The target is a bacterial PaaI family thioesterase: MRLLYLGDGEASFEAFPSRKFYNPQQRTHGGYAAALLDSAMGCAIFSRLGKESNFGTIELKVNFVRGIFAETGRLTCTGKVIHFGRRIQTAEARIIDAAGKLYAHGSGTFMVYNE

The starting binder is a nanobody (VHH): QVKLEESGGGLVQAGRSLRLSCAASEHFSNFFFTGWFRQAPGKERESVAVIGRDDGSTSYADSVKGRFTISRDNAKKTLYLQMNSLKPEDTAVYYCAALRVGSVFRLSWGQGTQVTVSS

Folding the sequences together gives this model.
């Protein structure tokens, strides 16, 4: 995973799918796309945090649009904060390729906690 | 708990340079990202420069591109920010930060170092 941008409630990174993320049907597991989206959203939130904090995903919704294969090549995953409260944050993210084709997108709810 | 300690801040004239250091108590392979944030009086904390774990890829705020360079020495567990062509607008407390991603996102901060740029 390669960082492209992080700041002001946004994060983008590149990822290259591989066969180690395949399910038994020889395509990437739905969890792969979900993990990319979750990471992009979490990093977007990280760019806005001003104090030492732990936070975690409490809800993640993913729409799978196109299958991802090792041959798909470079993907860009971009996350953006939608709402930034003291305790609850929401964000959205998407996965596109170099041609601009959408592979997945989603939203998530995150919660800050002490400890 | 990771410990992060900044140093190298101070008073400097506009146009001059400073180098900030951040000593970490753990190896940088343990963090997803590490970076520098800053907070000017009366403003919210903002990202300045971030460096990724795996390939050392970097991201900079538009206001510092071309002037600031983030780097790290993995053997010394030290993160650096080279700040060139400093401007009064760069005046802020600068914080080192580290993000660990696992079942939760764990964010750690240093105590901060003051940078003051006089005109």
């Amino acid at each position: 995973m390669r960082l492209l941008y992080l700041g002001d409630g946004e994060a983008s990174f590149e990822a290259f799918p591989s066969r180690k993320f395949y399910n038994p049907q020889q395509r990437t597991h739905g969890g792969y796309a979900a993990a990319l989206l979750d990471s992009a959203m979490g990093c977007a939130i990280f760019s806005r945090l001003g104090k030492e904090s732990n936070f975690g995903t409490i809800e993640l919704k993913v729409n799978f649009v196109r299958g991802i294969f090792a041959e798909t090549g470079r993907l860009t995953c971009t996350g953006k904060v939608i709402h930034f409260g003291r305790r609850i944050q929401t964000a959205e993210a998407r996965i596109i390729d170099a041609a601009g084709k959408l592979y997945a997108h989603g939203s998530g709810t995150f919660m800050v906690y002490n400890e | 708990q990771v410990k992060l300690e900044e140093s190298g801040g101070g008073l400097v004239q506009a146009g001059r340079s400073l180098r900030l250091s951040c000593a970490a108590s753990e190896h940088f392979s343990n963090f997803f990202f590490t970076g520098w944030f800053r907070q000017a009086p009366g403003k919210e904390r903002e990202s300045v420069a971030v460096i990724g774990r795996d390939d050392g890829s970097t991201s900079y705020a538009d206001s510092v591109k071309g002037r600031f360079t983030i780097s790290r020495d993995n053997a010394k567990k030290t993160l650096y920010l080279q700040m060139n062509s400093l401007k009064p607008e760069d005046t802020a407390v600068y914080y080192c930060a580290a993000l660990r991603v696992g079942s939760v996102f764990r964010l750690s901060w240093g105590q901060g170092t003051q940078v003051t740029v006089s005109s």

The site on the target includes a strand region from Met1 to Gly7, a helix running through Asp38, Gly42, Cys43 and Phe46, and a loop leading into a strand at Ser53 to Phe55. The binder's CDR2 lies against the first region, CDR1 reaches both that region and the helix, and CDR3 covers the helix and the strand beyond it. Both chains are numbered sequentially, without an antibody scheme. All structures and binding effects here are computed predictions, not measurements.

Each mutant is compared with the parent, the best design up to that point.

The binder with S57I/R106I is predicted to bind less avidly than the parent. In CDR2, Ser57 hydrogen-bonds to the backbone of target Leu3, whereas isoleucine only rests against target Arg2. Ile106 in CDR3 makes closer contact with target Asn54. The lost hydrogen bond may be the cost, though the substitutions are not separated.

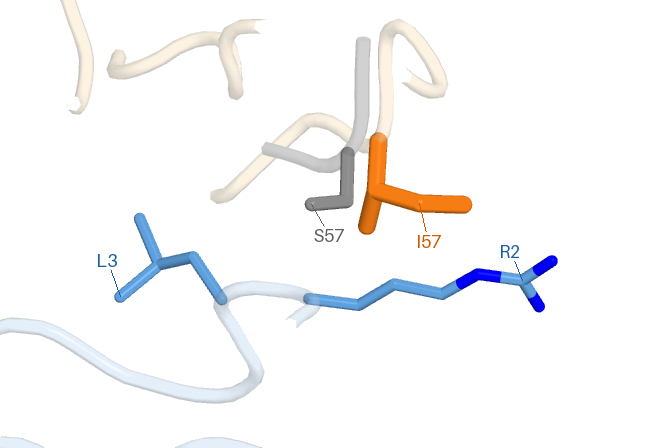
S57I beside target Arg2 and Leu3, with the old side chain gray, the new one orange and target residues blue. Only one of the repeated predictions is pictured each time, with dashes for its possible hydrogen bonds; the text goes by what most predictions agree on, which may be fewer bonds.

Next comes F33Y/S57L, and predicted binding is greatly diminished. In the parent, Phe33 of CDR1 lies against target Leu3, Leu6 and Cys43. The mutant cannot be placed reliably, so any explanation is tentative: tyrosine brings a hydroxyl to a nonpolar patch, and leucine removes the hydroxyl of Ser57.

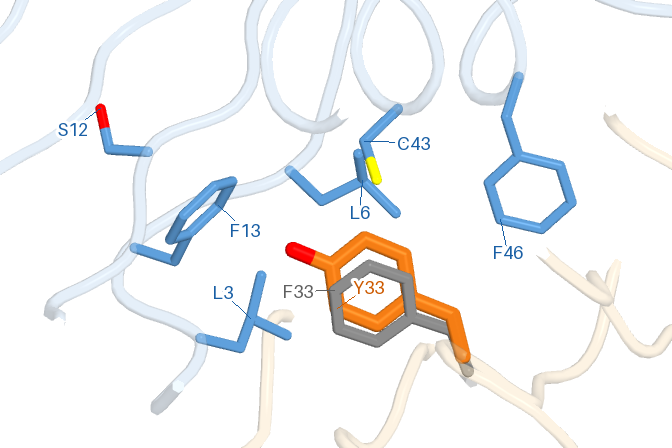
F33Y with target Leu3, Leu6, Cys43 and Phe46.

If D55N/L107A is made, binding is expected to be better. Ala107 in CDR3 gives up leucine's contact with target Leu49 but keeps target Phe46 and the backbone hydrogen bond to target Ser53. Asn55 in CDR2 loosens its contact with target Arg2. Elsewhere, binder Phe32 reaches target Phe13, Leu99 reaches target Cys43, and binder Ser47 bonds to the backbone of target Leu6. The binder may be settling more comfortably, and this mutant becomes the parent.

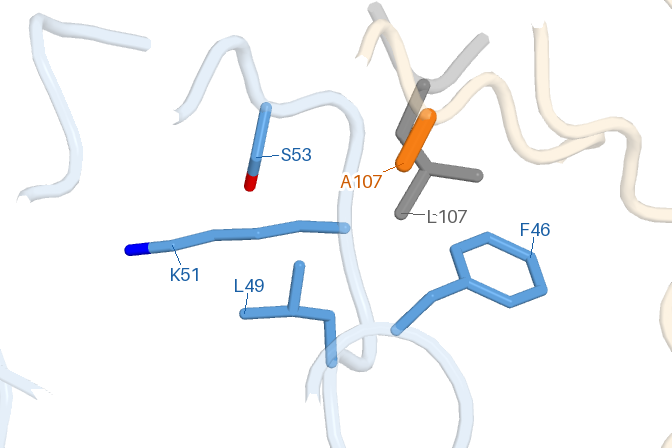
L107A with target Phe46, Leu49 and Ser53.

With L99R/F105H, the modelled grip on the target is far worse. In CDR3, Arg99 keeps target Phe46 but loses Cys43. His105 hydrogen-bonds to target Asp38 and Thr57, yet loses phenylalanine's contact with Gly42 and its backbone bond to Phe55. The new polar bonds apparently cannot repay the disturbed packing.

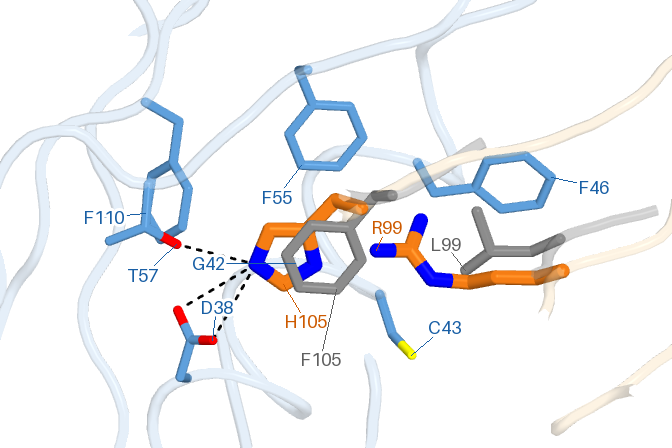
L99R/F105H with target Asp38, Cys43, Phe46, Phe55 and Thr57.

The F105Y/R106N mutant is predicted to bind about as avidly as the parent. Tyr105 keeps target Gly42 and Phe55, including the backbone bond, and trades contact with Phe110 for hydrogen bonds to Asp38. Asn106 bonds to target Asn54. Gains and losses seem to balance, and the parent stays.

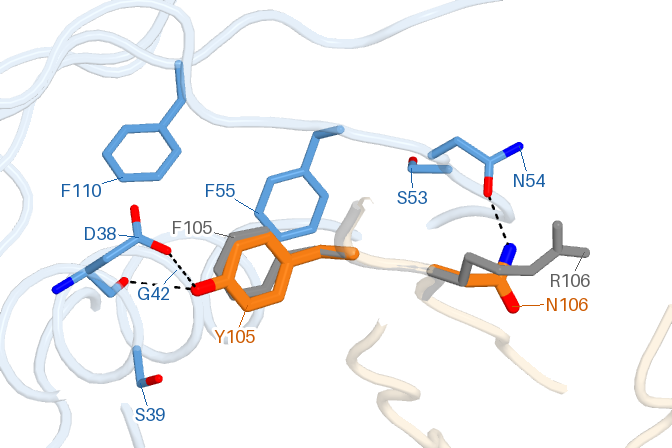
F105Y/R106N with target Asp38, Gly42, Asn54, Phe55 and Phe110.

Now consider V50K/R106S, for which computed binding is diminished. Val50 in CDR2 touches target Leu3 and Leu6, while lysine keeps only Leu6. Ser106 gains a hydrogen bond to target Asn54, but a charge beside two leucines probably costs more than that bond returns.

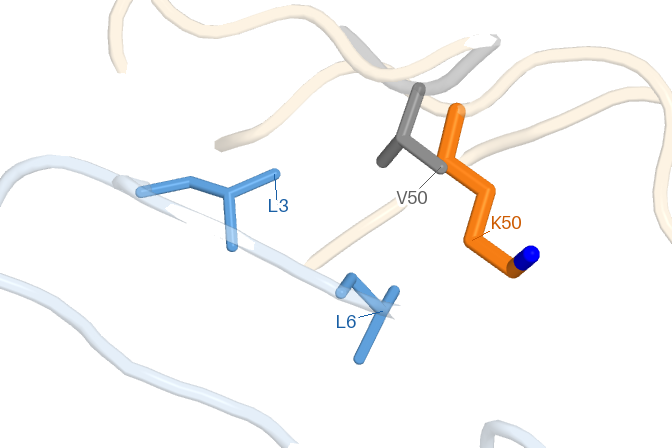
V50K with target Leu3 and Leu6.

If S57R/F105P is made, binding is expected to be far poorer, and no trustworthy arrangement of the complex emerges. Proline lacks both the aromatic ring and the amide hydrogen of Phe105, which could disrupt pairing with target Phe55. Arginine would bring a like charge near target Arg2. Either could be responsible.

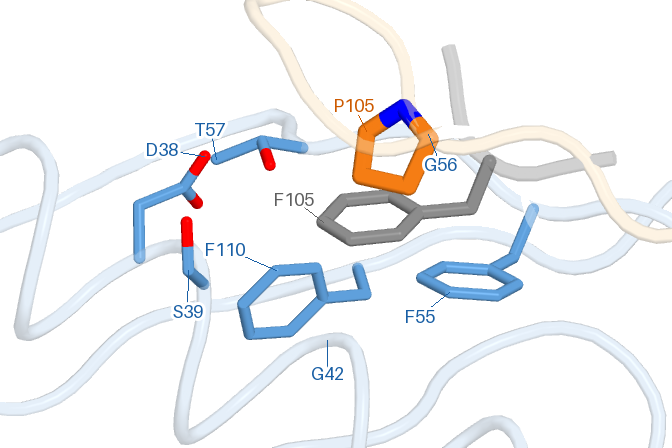
F105P with target Asp38, Gly42, Phe55 and Phe110.

With F105S/R106G, the binder is predicted to grip the target worse. Ser105 retains the backbone bond to target Phe55 but no longer reaches Asp38, Gly42 or Phe110, and Gly106 only grazes the target strand. Backbone pairing seems insufficient without a ring to fill the adjoining space.

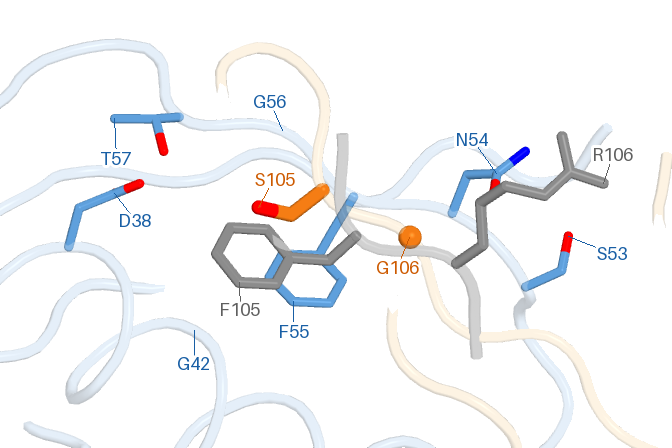
F105S/R106G with target Asp38, Gly42, Asn54 and Phe55.

The binder with G52M/D54E is predicted to bind more avidly, and it becomes the parent. Both substitutions lie in CDR2. Met52 brushes target Leu3 and Phe13, and Glu54 stays at the fringe near target Met1. Methionine may add some nonpolar cover, but such light contacts do not clearly explain the gain.

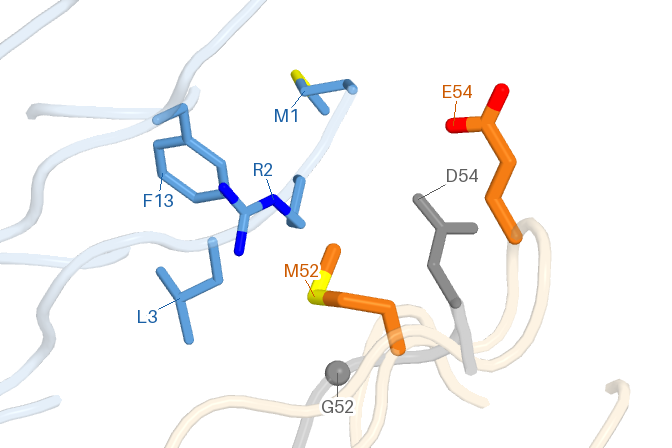
G52M/D54E with target Met1, Arg2, Leu3 and Phe13.

Here S59G/F105Y is examined, and predicted binding is diminished. Tyr105 again bonds to target Asp38 and loses Phe110. Position 59 in CDR2 touches target Leu3 only lightly before and after. The earlier tyrosine mutant held level, so the difference may lie in glycine's flexibility, the absence of Asn106 or the changed parent.

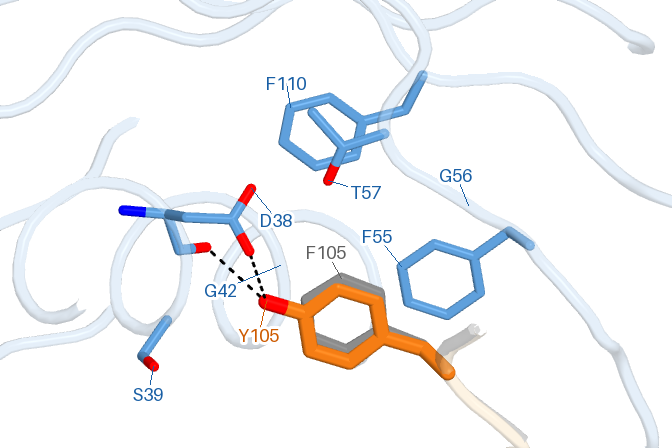
F105Y with target Asp38, Gly42, Phe55 and Phe110.

If V104F/S108N is made in CDR3, binding is expected to be poorer. Val104 sits against target Tyr113, whereas phenylalanine loses that contact and merely skims target Phe55 and Gly56. Asn108 adds a hydrogen bond to target Glu52, which seemingly does not compensate.

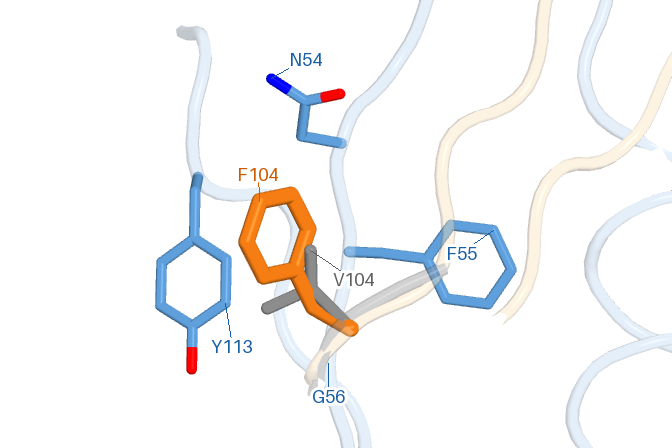
V104F with target Phe55, Gly56 and Tyr113.

With F33V, the modelled grip on the target is better, and this mutant becomes the parent. Valine touches target Leu6 and Phe46, just as phenylalanine does in the preceding parent. A few neighbouring contacts are lost, while binder Val50 gains target Leu6, Met52 gains target Met1, and Phe37 gains target Ser47. This single substitution suggests that a smaller nonpolar side chain lets its neighbours approach more closely.

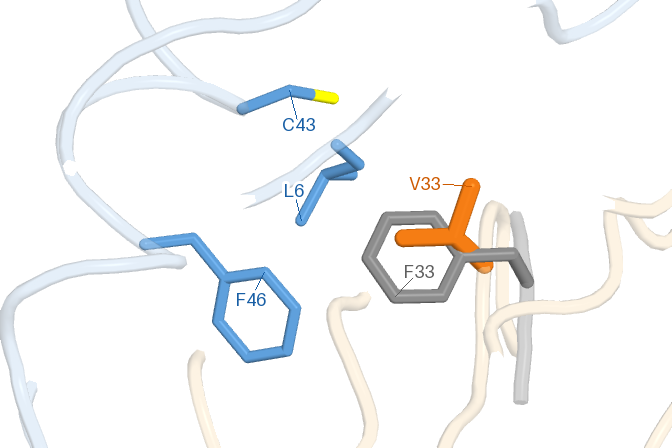
F33V with target Leu6, Cys43 and Phe46.

The E54I/F105E mutant is predicted to bind far less avidly than the parent. Ile54 makes no lasting contact. Glu105 keeps the backbone bond to target Phe55 but loses Asp38, Gly42 and Phe110. A carboxylate near target Asp38, in a space suited to a ring, is the likelier cause.

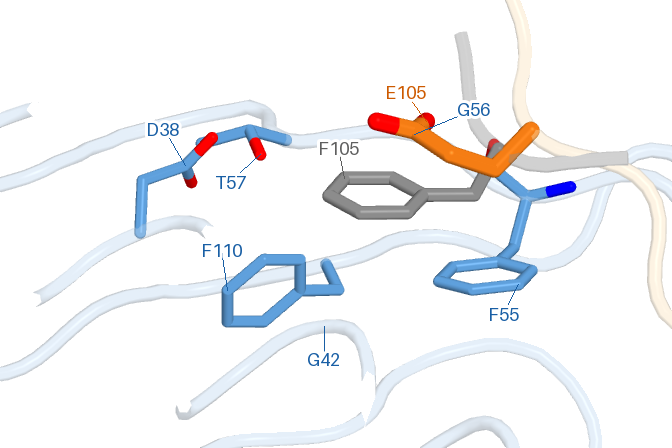
F105E with target Asp38, Gly42, Phe55 and Phe110.

Consider L99T, for which computed binding is greatly diminished. Threonine still touches target Phe46 but loses Cys43, and binder Val33 also loses Phe46. With no second substitution involved, the loss traces to position 99, where a shorter, more polar side chain probably covers the helix poorly.

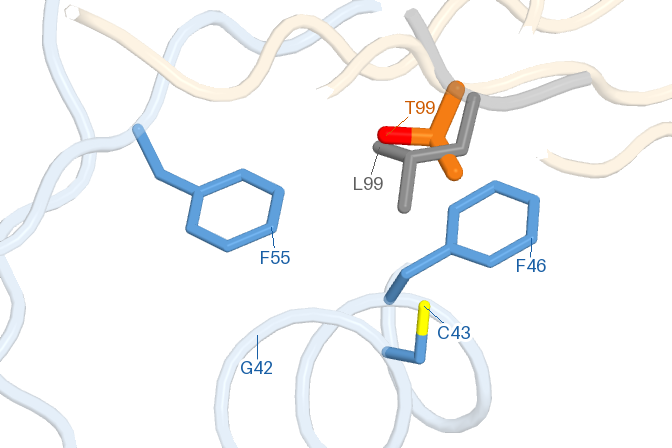
L99T with target Cys43 and Phe46.

If N30G/N55G is made, binding is expected to be comparable, and the parent is kept. Position 30 in CDR1 has no stable contact either way. Gly55 gives up asparagine's hydrogen bond to the backbone of target Met1 and its contact with Arg2, so these peripheral interactions appear dispensable.

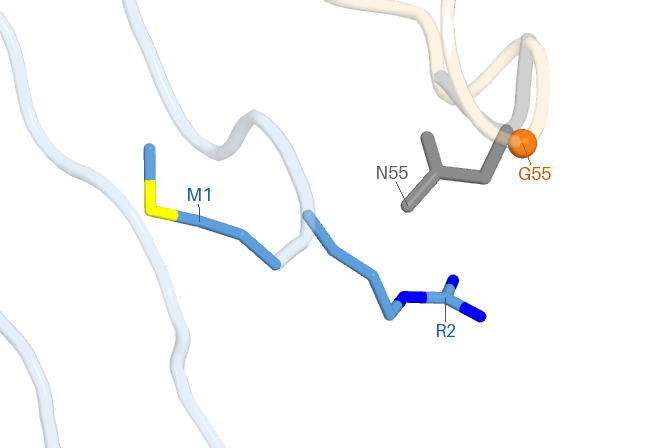
N55G with target Met1 and Arg2.

With L99G/F105Y, the binder is predicted to grip the target far worse. Gly99 loses target Cys43 and scarcely reaches Phe46, while Tyr105 again exchanges target Phe110 for bonds to Asp38. Given the threonine result, removing the leucine probably accounts for much of the loss.

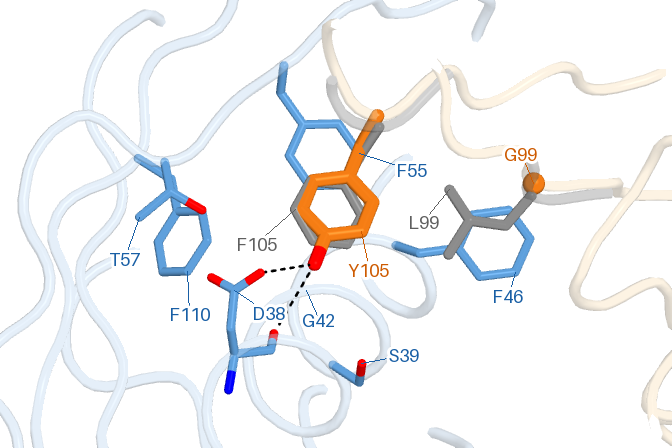
L99G/F105Y with target Asp38, Gly42, Phe46, Phe55 and Phe110.

The best design overall carries F33V/G52M/D54E/D55N/L107A. It is predicted to bind far better than the starting nanobody, and its interface is modelled with confidence.

Its sequence is: QVKLEESGGGLVQAGRSLRLSCAASEHFSNFFVTGWFRQAPGKERESVAVIMRENGSTSYADSVKGRFTISRDNAKKTLYLQMNSLKPEDTAVYYCAALRVGSVFRASWGQGTQVTVSS

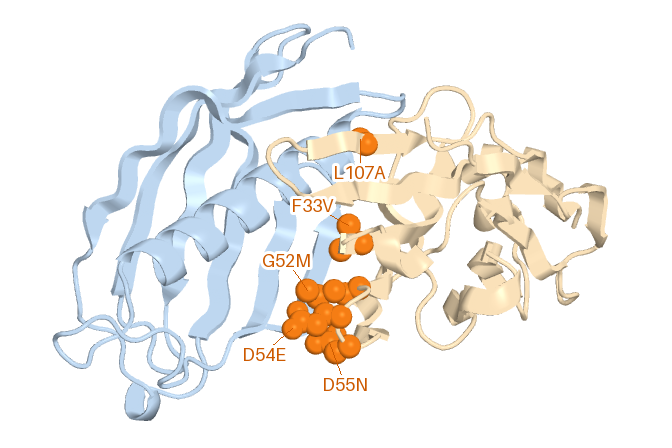
The whole final complex, with the target pale blue, the binder pale orange and side chains that differ from the start as orange spheres.

For this target, the predictions favor nonpolar cover of the helix, held in place by backbone hydrogen bonds on either side. They favor leucine at binder position 99, against target Cys43 and Phe46, and phenylalanine at 105, among target Asp38, Gly42, Phe55 and Phe110. Tyrosine at 105 at best holds level. Compact side chains suit the positions nearby: valine at 33 and, with less direct evidence, alanine at 107 and valine at 104. Binder residues 105 and 107 should keep their backbone pairing with target Phe55 and Ser53.

Along the target's first strand, the favored design has nonpolar Val50 and Met52 against target Leu3, and Ser57 bonded to that residue's backbone. Binder positions 30 and 55 look tolerant. The predictions argue against shrinking or charging position 99, removing the ring at 105, putting a charge at 50 or enlarging 57, although most of these were tried only in pairs. Extra hydrogen bonds to target Asp38, Glu52 or Asn54 bring no predicted net gain in any mutant here, and they appear to be a poor exchange for nonpolar packing.